A nanobody against a secreted Pseudomonas protein

The target is a secreted protein from Pseudomonas.

Target sequence: MKHQTLLISFLCCISLFANATDVPIKEGMSFVSARKALLQSGWKPNKTYSGEYGVENILMRKGFVEVESCSMGVQYCIFNYTKNNTCLGVGTVGEEIKDMRIYSWNFECPDVEQENLEK

Starting nanobody, numbered sequentially along the chain: QLQLVESGGGLVQAGGSMRLSCAASRNIAFYVMGWHRQAPGKQRELVAKIGFIDTDYADSVKGRFTISRDNTKNTVYLQMNSLKVEDTAVYYCAAYRLWSSLTYWGQGTQVTVSS

All the structures and effects described here come from a structural model, so they are plausible predictions that no experiment has checked.

The first step makes three mutations in the nanobody, Ile53→Asp + Asp54→Leu + Tyr104→Gln. In CDR2, Ile53 rests against the target's Val74, Tyr76 and Val93, Asp54 touches that same valine, and both hydrogen-bond to the tyrosine, Ile53 through a backbone bond. Tyr104, in CDR3, has no lasting contact. Predicted affinity decreases sharply, and the variant cannot be placed reliably on the target. Putting a charge against a hydrophobic patch may be costly, but the three effects cannot be separated. The starting design remains the template, the best design so far and the base for the next step.

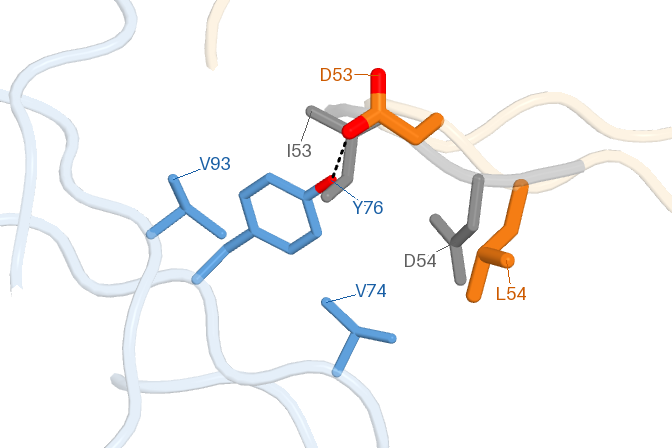
Ile53→Asp and Asp54→Leu beside target Val74, Tyr76 and Val93, with old side chains in gray, new ones in orange and target residues in blue. These views use one predicted model apiece and draw its polar contacts as dashes; the text follows the consensus of the predictions, so the two can differ.

Next comes Phe30→Gly + Tyr31→Asn + Ser100→Arg. Phe30, in CDR1, lies across the target's strands, touching Ile78, Gly89, Val90, Gly91, Ser104, Trp105 and Asn106. The nanobody's Tyr31 and Ser100 have no regular partners. The predicted effect is strongly negative, with no convincing binding mode, and the template stays. Losing the ring is a natural suspect, since glycine has no side chain to cover that surface, though the other mutations may contribute.

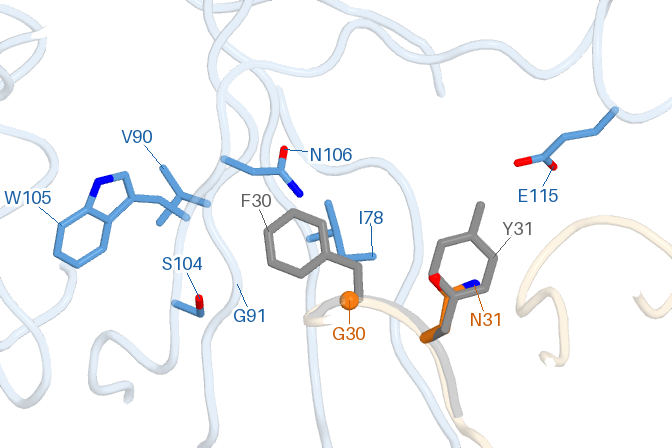
Phe30→Gly and Tyr31→Asn, laid onto the template's pose, with target residues including Ile78, Val90 and Trp105.

Ile53→Glu changes only the CDR2 residue lying against the target's Val74, Tyr76 and Val93. Predicted affinity decreases, and the mutation is dropped. There is no dependable structure to inspect, but a carboxylate is probably a poor fit where the template holds this side chain, because valines cannot replace the water it would give up.

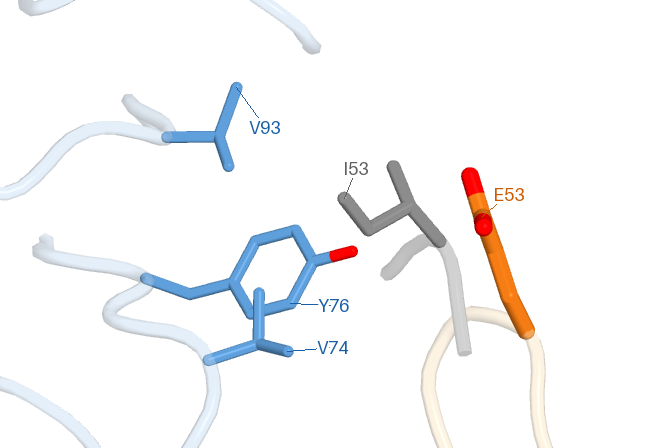
Ile53→Glu next to target Val74, Tyr76 and Val93.

In CDR3, Trp99→Ser replaces a large ring that leans on the target's Ser69. Here predicted affinity increases, and Ser99 enters the template. The serine sits against the target's Glu68 and hydrogen-bonds to it. A small hydroxyl group seems to suit this polar stretch of strand better than a bulky aromatic one.

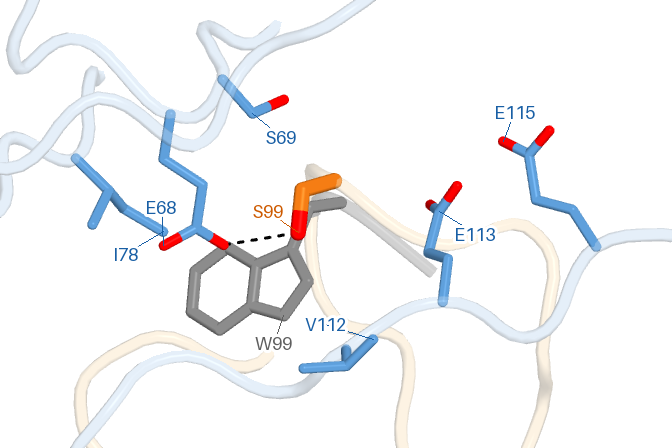
Trp99→Ser with target Glu68, Ser69 and their surroundings.

Ser100→Thr adds a methyl group to the neighboring CDR3 residue, which has no persistent contact with the target. Predicted affinity is essentially unchanged, so the template keeps serine. Threonine finds no partner either, which may be why the swap matters little. A salt bridge from the nanobody's Arg97 to the target's Asp111 appears without evident benefit.

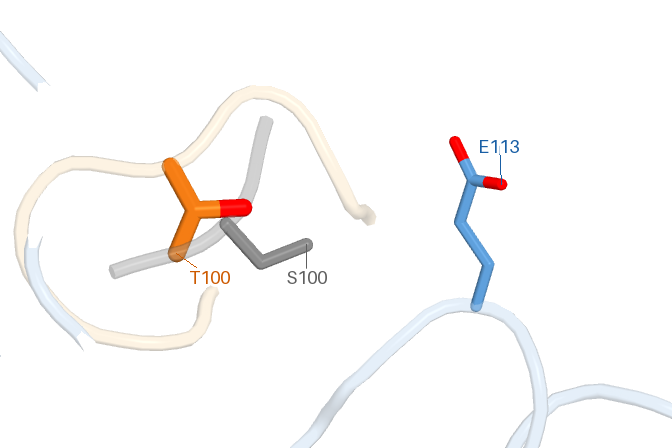
Ser100→Thr shown with target Glu113.

Phe30→Ser puts a small polar group in place of the ring that spans the target's strands from Ile78 to Asn106. The result is a large decrease in predicted affinity, and the template is retained. The model no longer settles on a trustworthy complex. Because this mutation comes alone, it suggests that the site needs substantial hydrophobic cover from position 30.

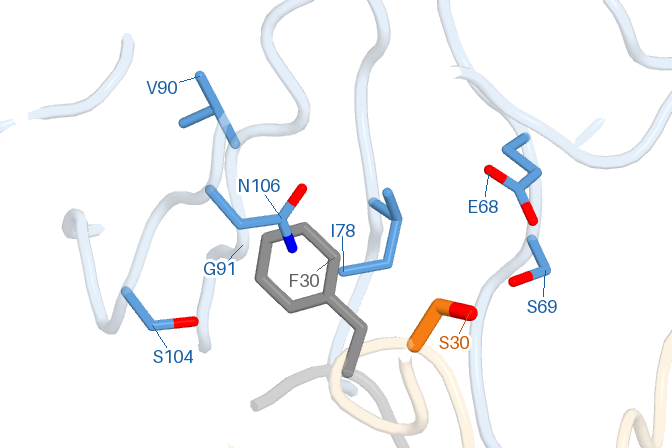
Phe30→Ser among target residues including Ile78, Val90, Gly91 and Asn106.

The next step is Asn27→Asp + Phe30→Leu + Ser100→Asn. Asn27, in CDR1, touches the target's Asn106 and Glu108, with a hydrogen bond to the first and a backbone hydrogen bond to the second. Phe30 covers the strands, and Ser100 is unengaged. The predicted effect is positive, and all three mutations join the template. Asp27 still touches target Asn106 but loses both bonds, while Leu30 covers a smaller patch, target Ile78, Gly89, Ser104 and Asn106. Asn100 stays free, and the nanobody's Phe52 now reaches target Gly91. Leucine may leave room for Phe52 to settle, although this step cannot assign the credit.

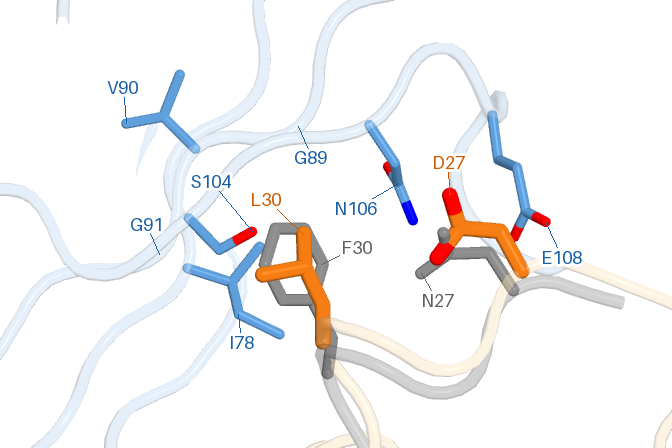
Phe30→Leu and Asn27→Asp with target residues including Ile78, Gly89, Asn106 and Glu108.

Leu30→Phe reverses just one of those mutations, at the residue touching the target's Ile78, Gly89, Ser104 and Asn106. Predicted affinity decreases, so leucine stays. The ring regains target Val90, Gly91 and Trp105, but the nanobody's Phe52 loses its contact with that glycine. In this template the two rings may compete for space, and a wider footprint for one residue need not help the whole interface.

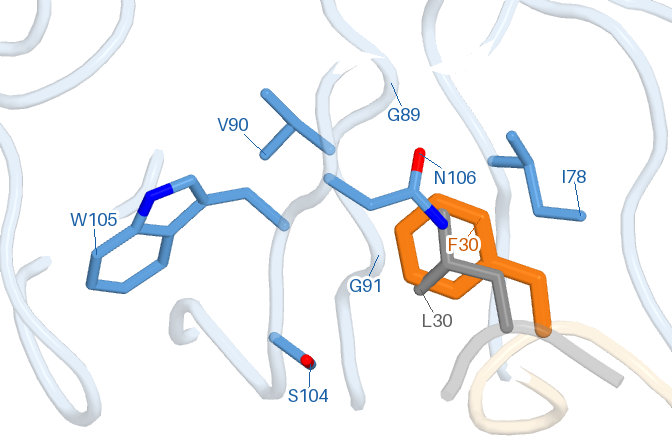
Leu30→Phe against target residues including Val90, Gly91 and Trp105.

Arg26→Gly removes a long, charged CDR1 side chain that only grazes the target's Glu108 and Asp111. The predicted effect is neutral, and the template keeps arginine. Glycine makes no lasting contact, so such loose pairing of charges probably contributes little here.

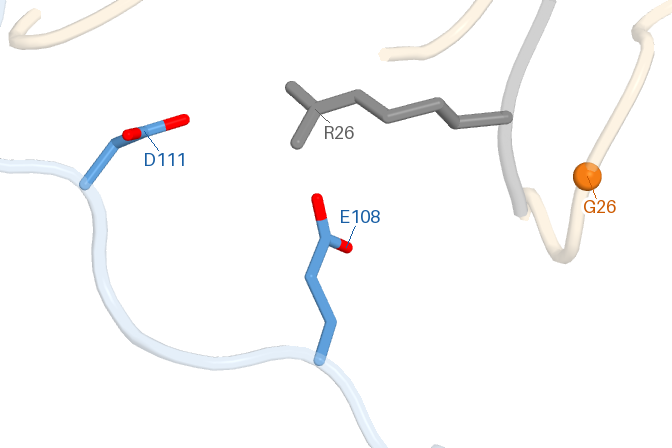
Arg26→Gly near target Glu108 and Asp111.

In CDR2, Phe52→Ile replaces a ring nestled against the target's Tyr76, Gly91, Val93 and Tyr103. Predicted affinity decreases steeply, and the mutation is set aside. Isoleucine keeps both tyrosines but loses the glycine and valine. Being hydrophobic is apparently not enough, and the reach and flat shape of the ring are likely to matter.

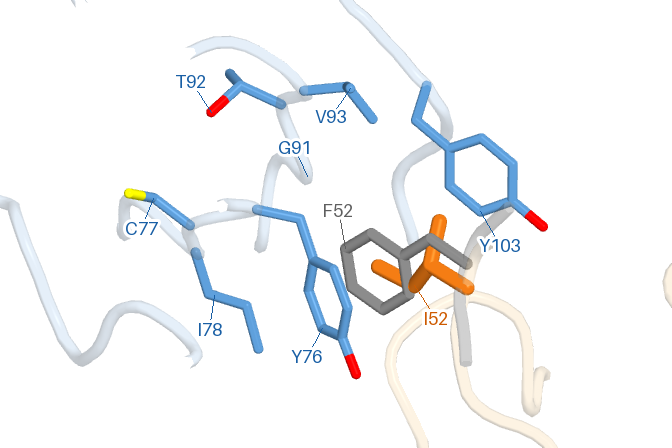
Phe52→Ile among target residues including Tyr76, Gly91, Val93 and Tyr103.

Phe52→Gly removes the same ring from the same target patch altogether. The predicted effect is negative, though less so than with isoleucine, and Phe52 stays. Gly52 makes only a backbone hydrogen bond to target Tyr76. The nanobody's Ile53 gains packing and a backbone bond with that tyrosine, and its Leu30 reaches target Tyr103. Flexible glycine may let the loop compensate in a way that a stiff, branched residue does not.

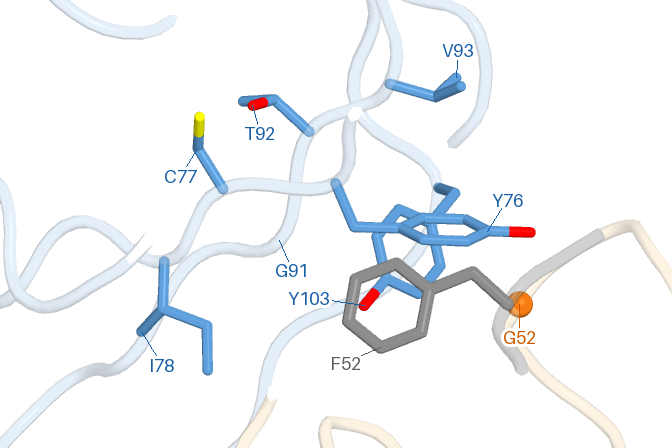
Phe52→Gly with target Tyr76, Val93, Tyr103 and nearby residues.

Leu30→Ile moves the branch point of the side chain resting on the target's Ile78, Gly89, Ser104 and Asn106. A large decrease in predicted affinity follows, leaving the template as it is. Isoleucine keeps those partners and adds target Gly91 and Trp105. The nanobody also shifts, bringing its Ala29, Val32 and Phe52 to the target's Ser104, Tyr76 and Thr92, respectively. These added contacts do not explain the loss, though branching next to the backbone may strain the fit.

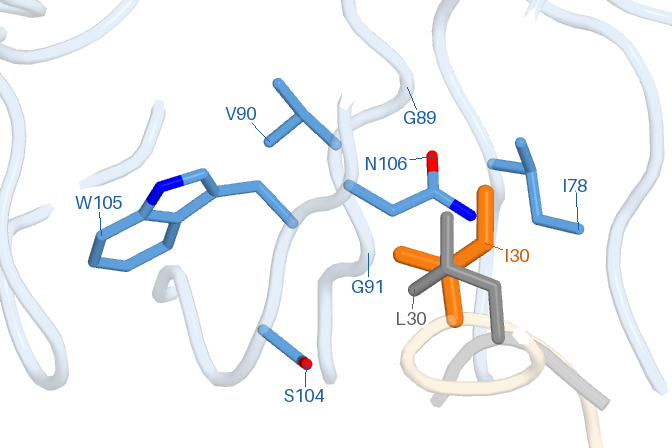
Leu30→Ile over target residues including Ile78, Gly91, Ser104 and Trp105.

Asp27→Asn + Leu30→Phe + Gly51→Tyr combines two CDR1 reversions with a new ring in CDR2. Beforehand, Asp27 touches target Asn106, Leu30 sits on the strands, and Gly51 only skims target Tyr76 and Tyr103. Predicted affinity increases, and this variant becomes the template.

The nanobody now sits differently. Tyr51 lies against target Ser71 and Tyr76, Asn27 hydrogen-bonds to target Asn106 and touches Glu108, and Phe30 covers target Ile78, Gly89, Val90, Gly91 and Asn106. Ser99 regains its bond to target Glu68, while Ile53 leaves the target's Val74 and Val93 and Asp54 loses its bond to target Tyr76. Since Leu30→Phe alone is unfavorable, the gain probably involves Tyr51, Asn27 or the way the three work together.

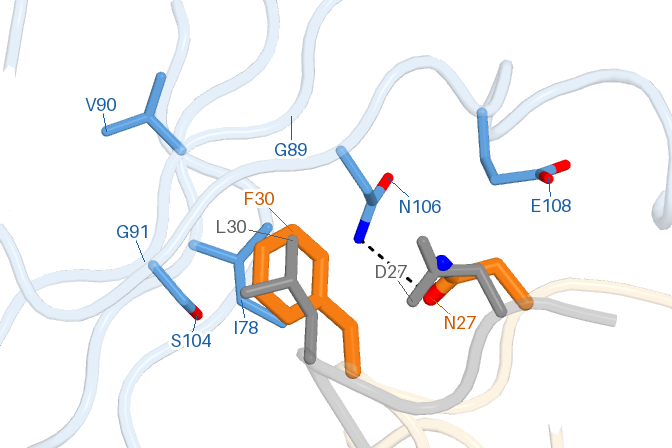
Leu30→Phe and Asp27→Asn with target residues including Ile78, Val90, Asn106 and Glu108.

Tyr31→Arg changes a CDR1 residue with no consistent target contact in the template. The predicted effect is strongly negative, and tyrosine is kept. No reliable complex emerges, and the template's contacts offer no explanation. The tyrosine might help shape the loop that presents the neighboring Phe30.

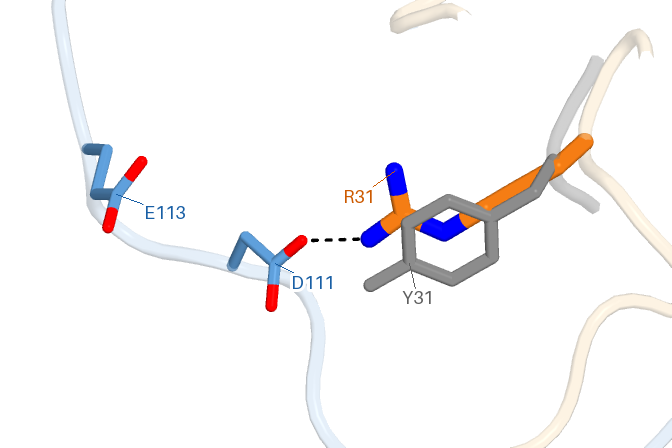
Tyr31→Arg shown with target Asp111 and Glu113.

Ile53→Glu comes up again, in a template where the isoleucine only brushes the target's Tyr76 and Tyr103. Predicted affinity increases, and Glu53 is carried forward. The glutamate lies against target Tyr103 and hydrogen-bonds to it. The contrast with its earlier result probably reflects the shifted binding mode: position 53 has left the target's valines, and a carboxylate can now find a polar partner.

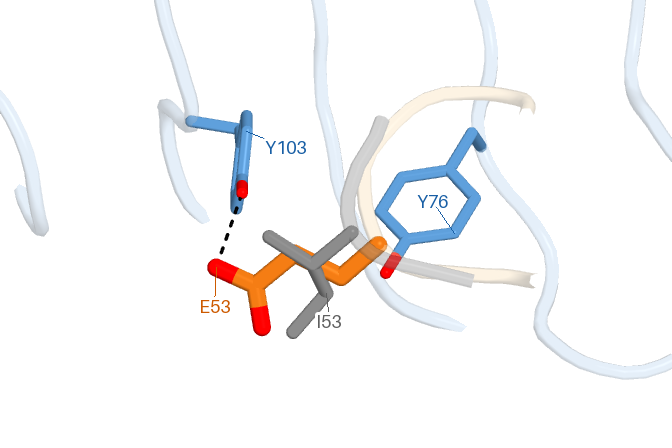
Ile53→Glu beside target Tyr76 and Tyr103.

Another step brings Arg26→Asn + Glu53→Leu + Asn100→Ser. In this template Arg26 forms a salt bridge with target Asp111, Glu53 bonds to target Tyr103, and Asn100 just reaches target Asp111. Predicted affinity holds about level, and the template stands. Asn26 grazes target Glu108, Leu53 touches the tyrosine without a hydrogen bond, and Ser100 remains marginal. Meanwhile Asn27 gains a bond to target Asn106 and Tyr51 gains contact with target Tyr76, which may offset the losses.

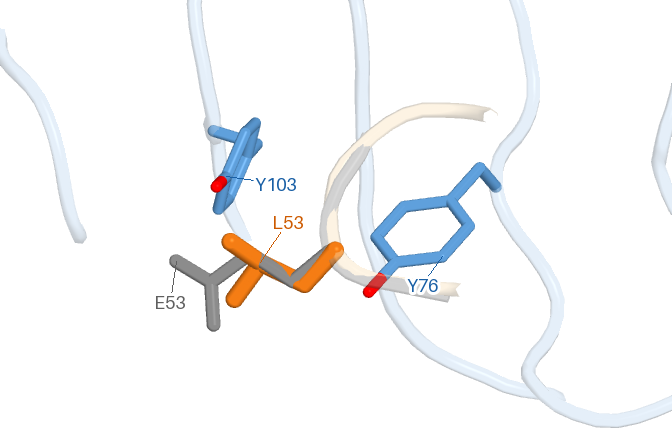
Glu53→Leu beside target Tyr76 and Tyr103.

Tyr51→Phe + Asn100→Ser + Leu102→Arg takes the hydroxyl off the ring resting on target Ser71 and changes two CDR3 residues that lightly touch target Asp111 and Glu115, respectively. There is no appreciable change in predicted affinity, and the mutations are not adopted. Phe51 contacts the target's Ser71, Tyr76 and Ile78, and Phe52 also reaches that isoleucine. Ser100 and Arg102 stay at the fringe, near target Glu113 and Glu115. The hydroxyl looks dispensable, unless opposing effects cancel.

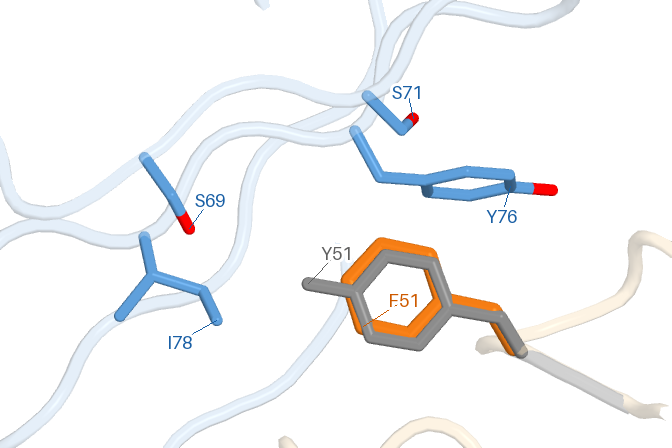
Tyr51→Phe with target Ser69, Ser71, Tyr76 and Ile78.

The best design of the series is the template carrying Gly51→Tyr + Ile53→Glu + Trp99→Ser + Ser100→Asn. Its predicted affinity is far higher than that of the starting nanobody, and its interface is modelled with confidence.

Final sequence: QLQLVESGGGLVQAGGSMRLSCAASRNIAFYVMGWHRQAPGKQRELVAKIYFEDTDYADSVKGRFTISRDNTKNTVYLQMNSLKVEDTAVYYCAAYRLSNSLTYWGQGTQVTVSS

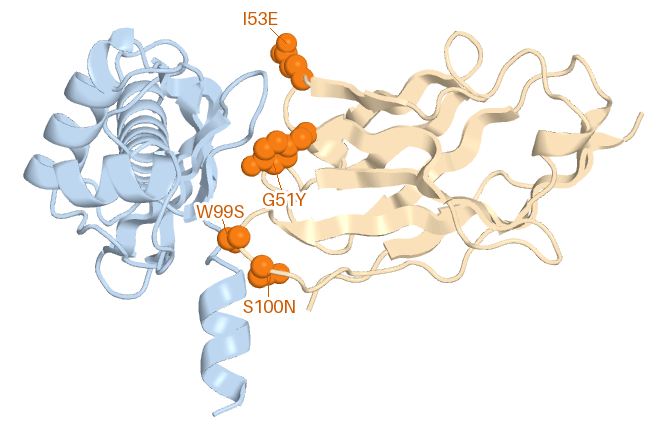
The whole final complex, with the target in pale blue, the nanobody in pale orange and the side chains that differ from the start as orange spheres.

Against this target, the predictions favor a hydrophobic center built on nanobody positions 30 and 52. Position 30 needs phenylalanine or leucine over the target's Ile78 and Gly89. Leucine does better in the one direct comparison, while the best design carries phenylalanine, and serine and isoleucine both fare badly. Position 52 favors phenylalanine against the target's Tyr76, Gly91 and Tyr103, and neither isoleucine nor glycine can stand in. An aromatic ring at position 51, beside target Ser71, belongs to the best variants, though it is never tested alone.

Around that center, the predictions favor polar side chains with a partner in reach: serine rather than tryptophan at 99 for target Glu68, and glutamate at 53 for target Tyr103. An acid at 53 is best avoided while that position faces the target's valines. The final model also pairs the nanobody's Arg97 and Arg26 with the target's Glu68 and Asp111, respectively, although position 26 appears tolerant of change, as do 100 and 102. Tyr31 is worth keeping: it hydrogen-bonds to target Asp111 in the final model, and swapping it for arginine is predicted to be very costly even in a template where it has no steady partner.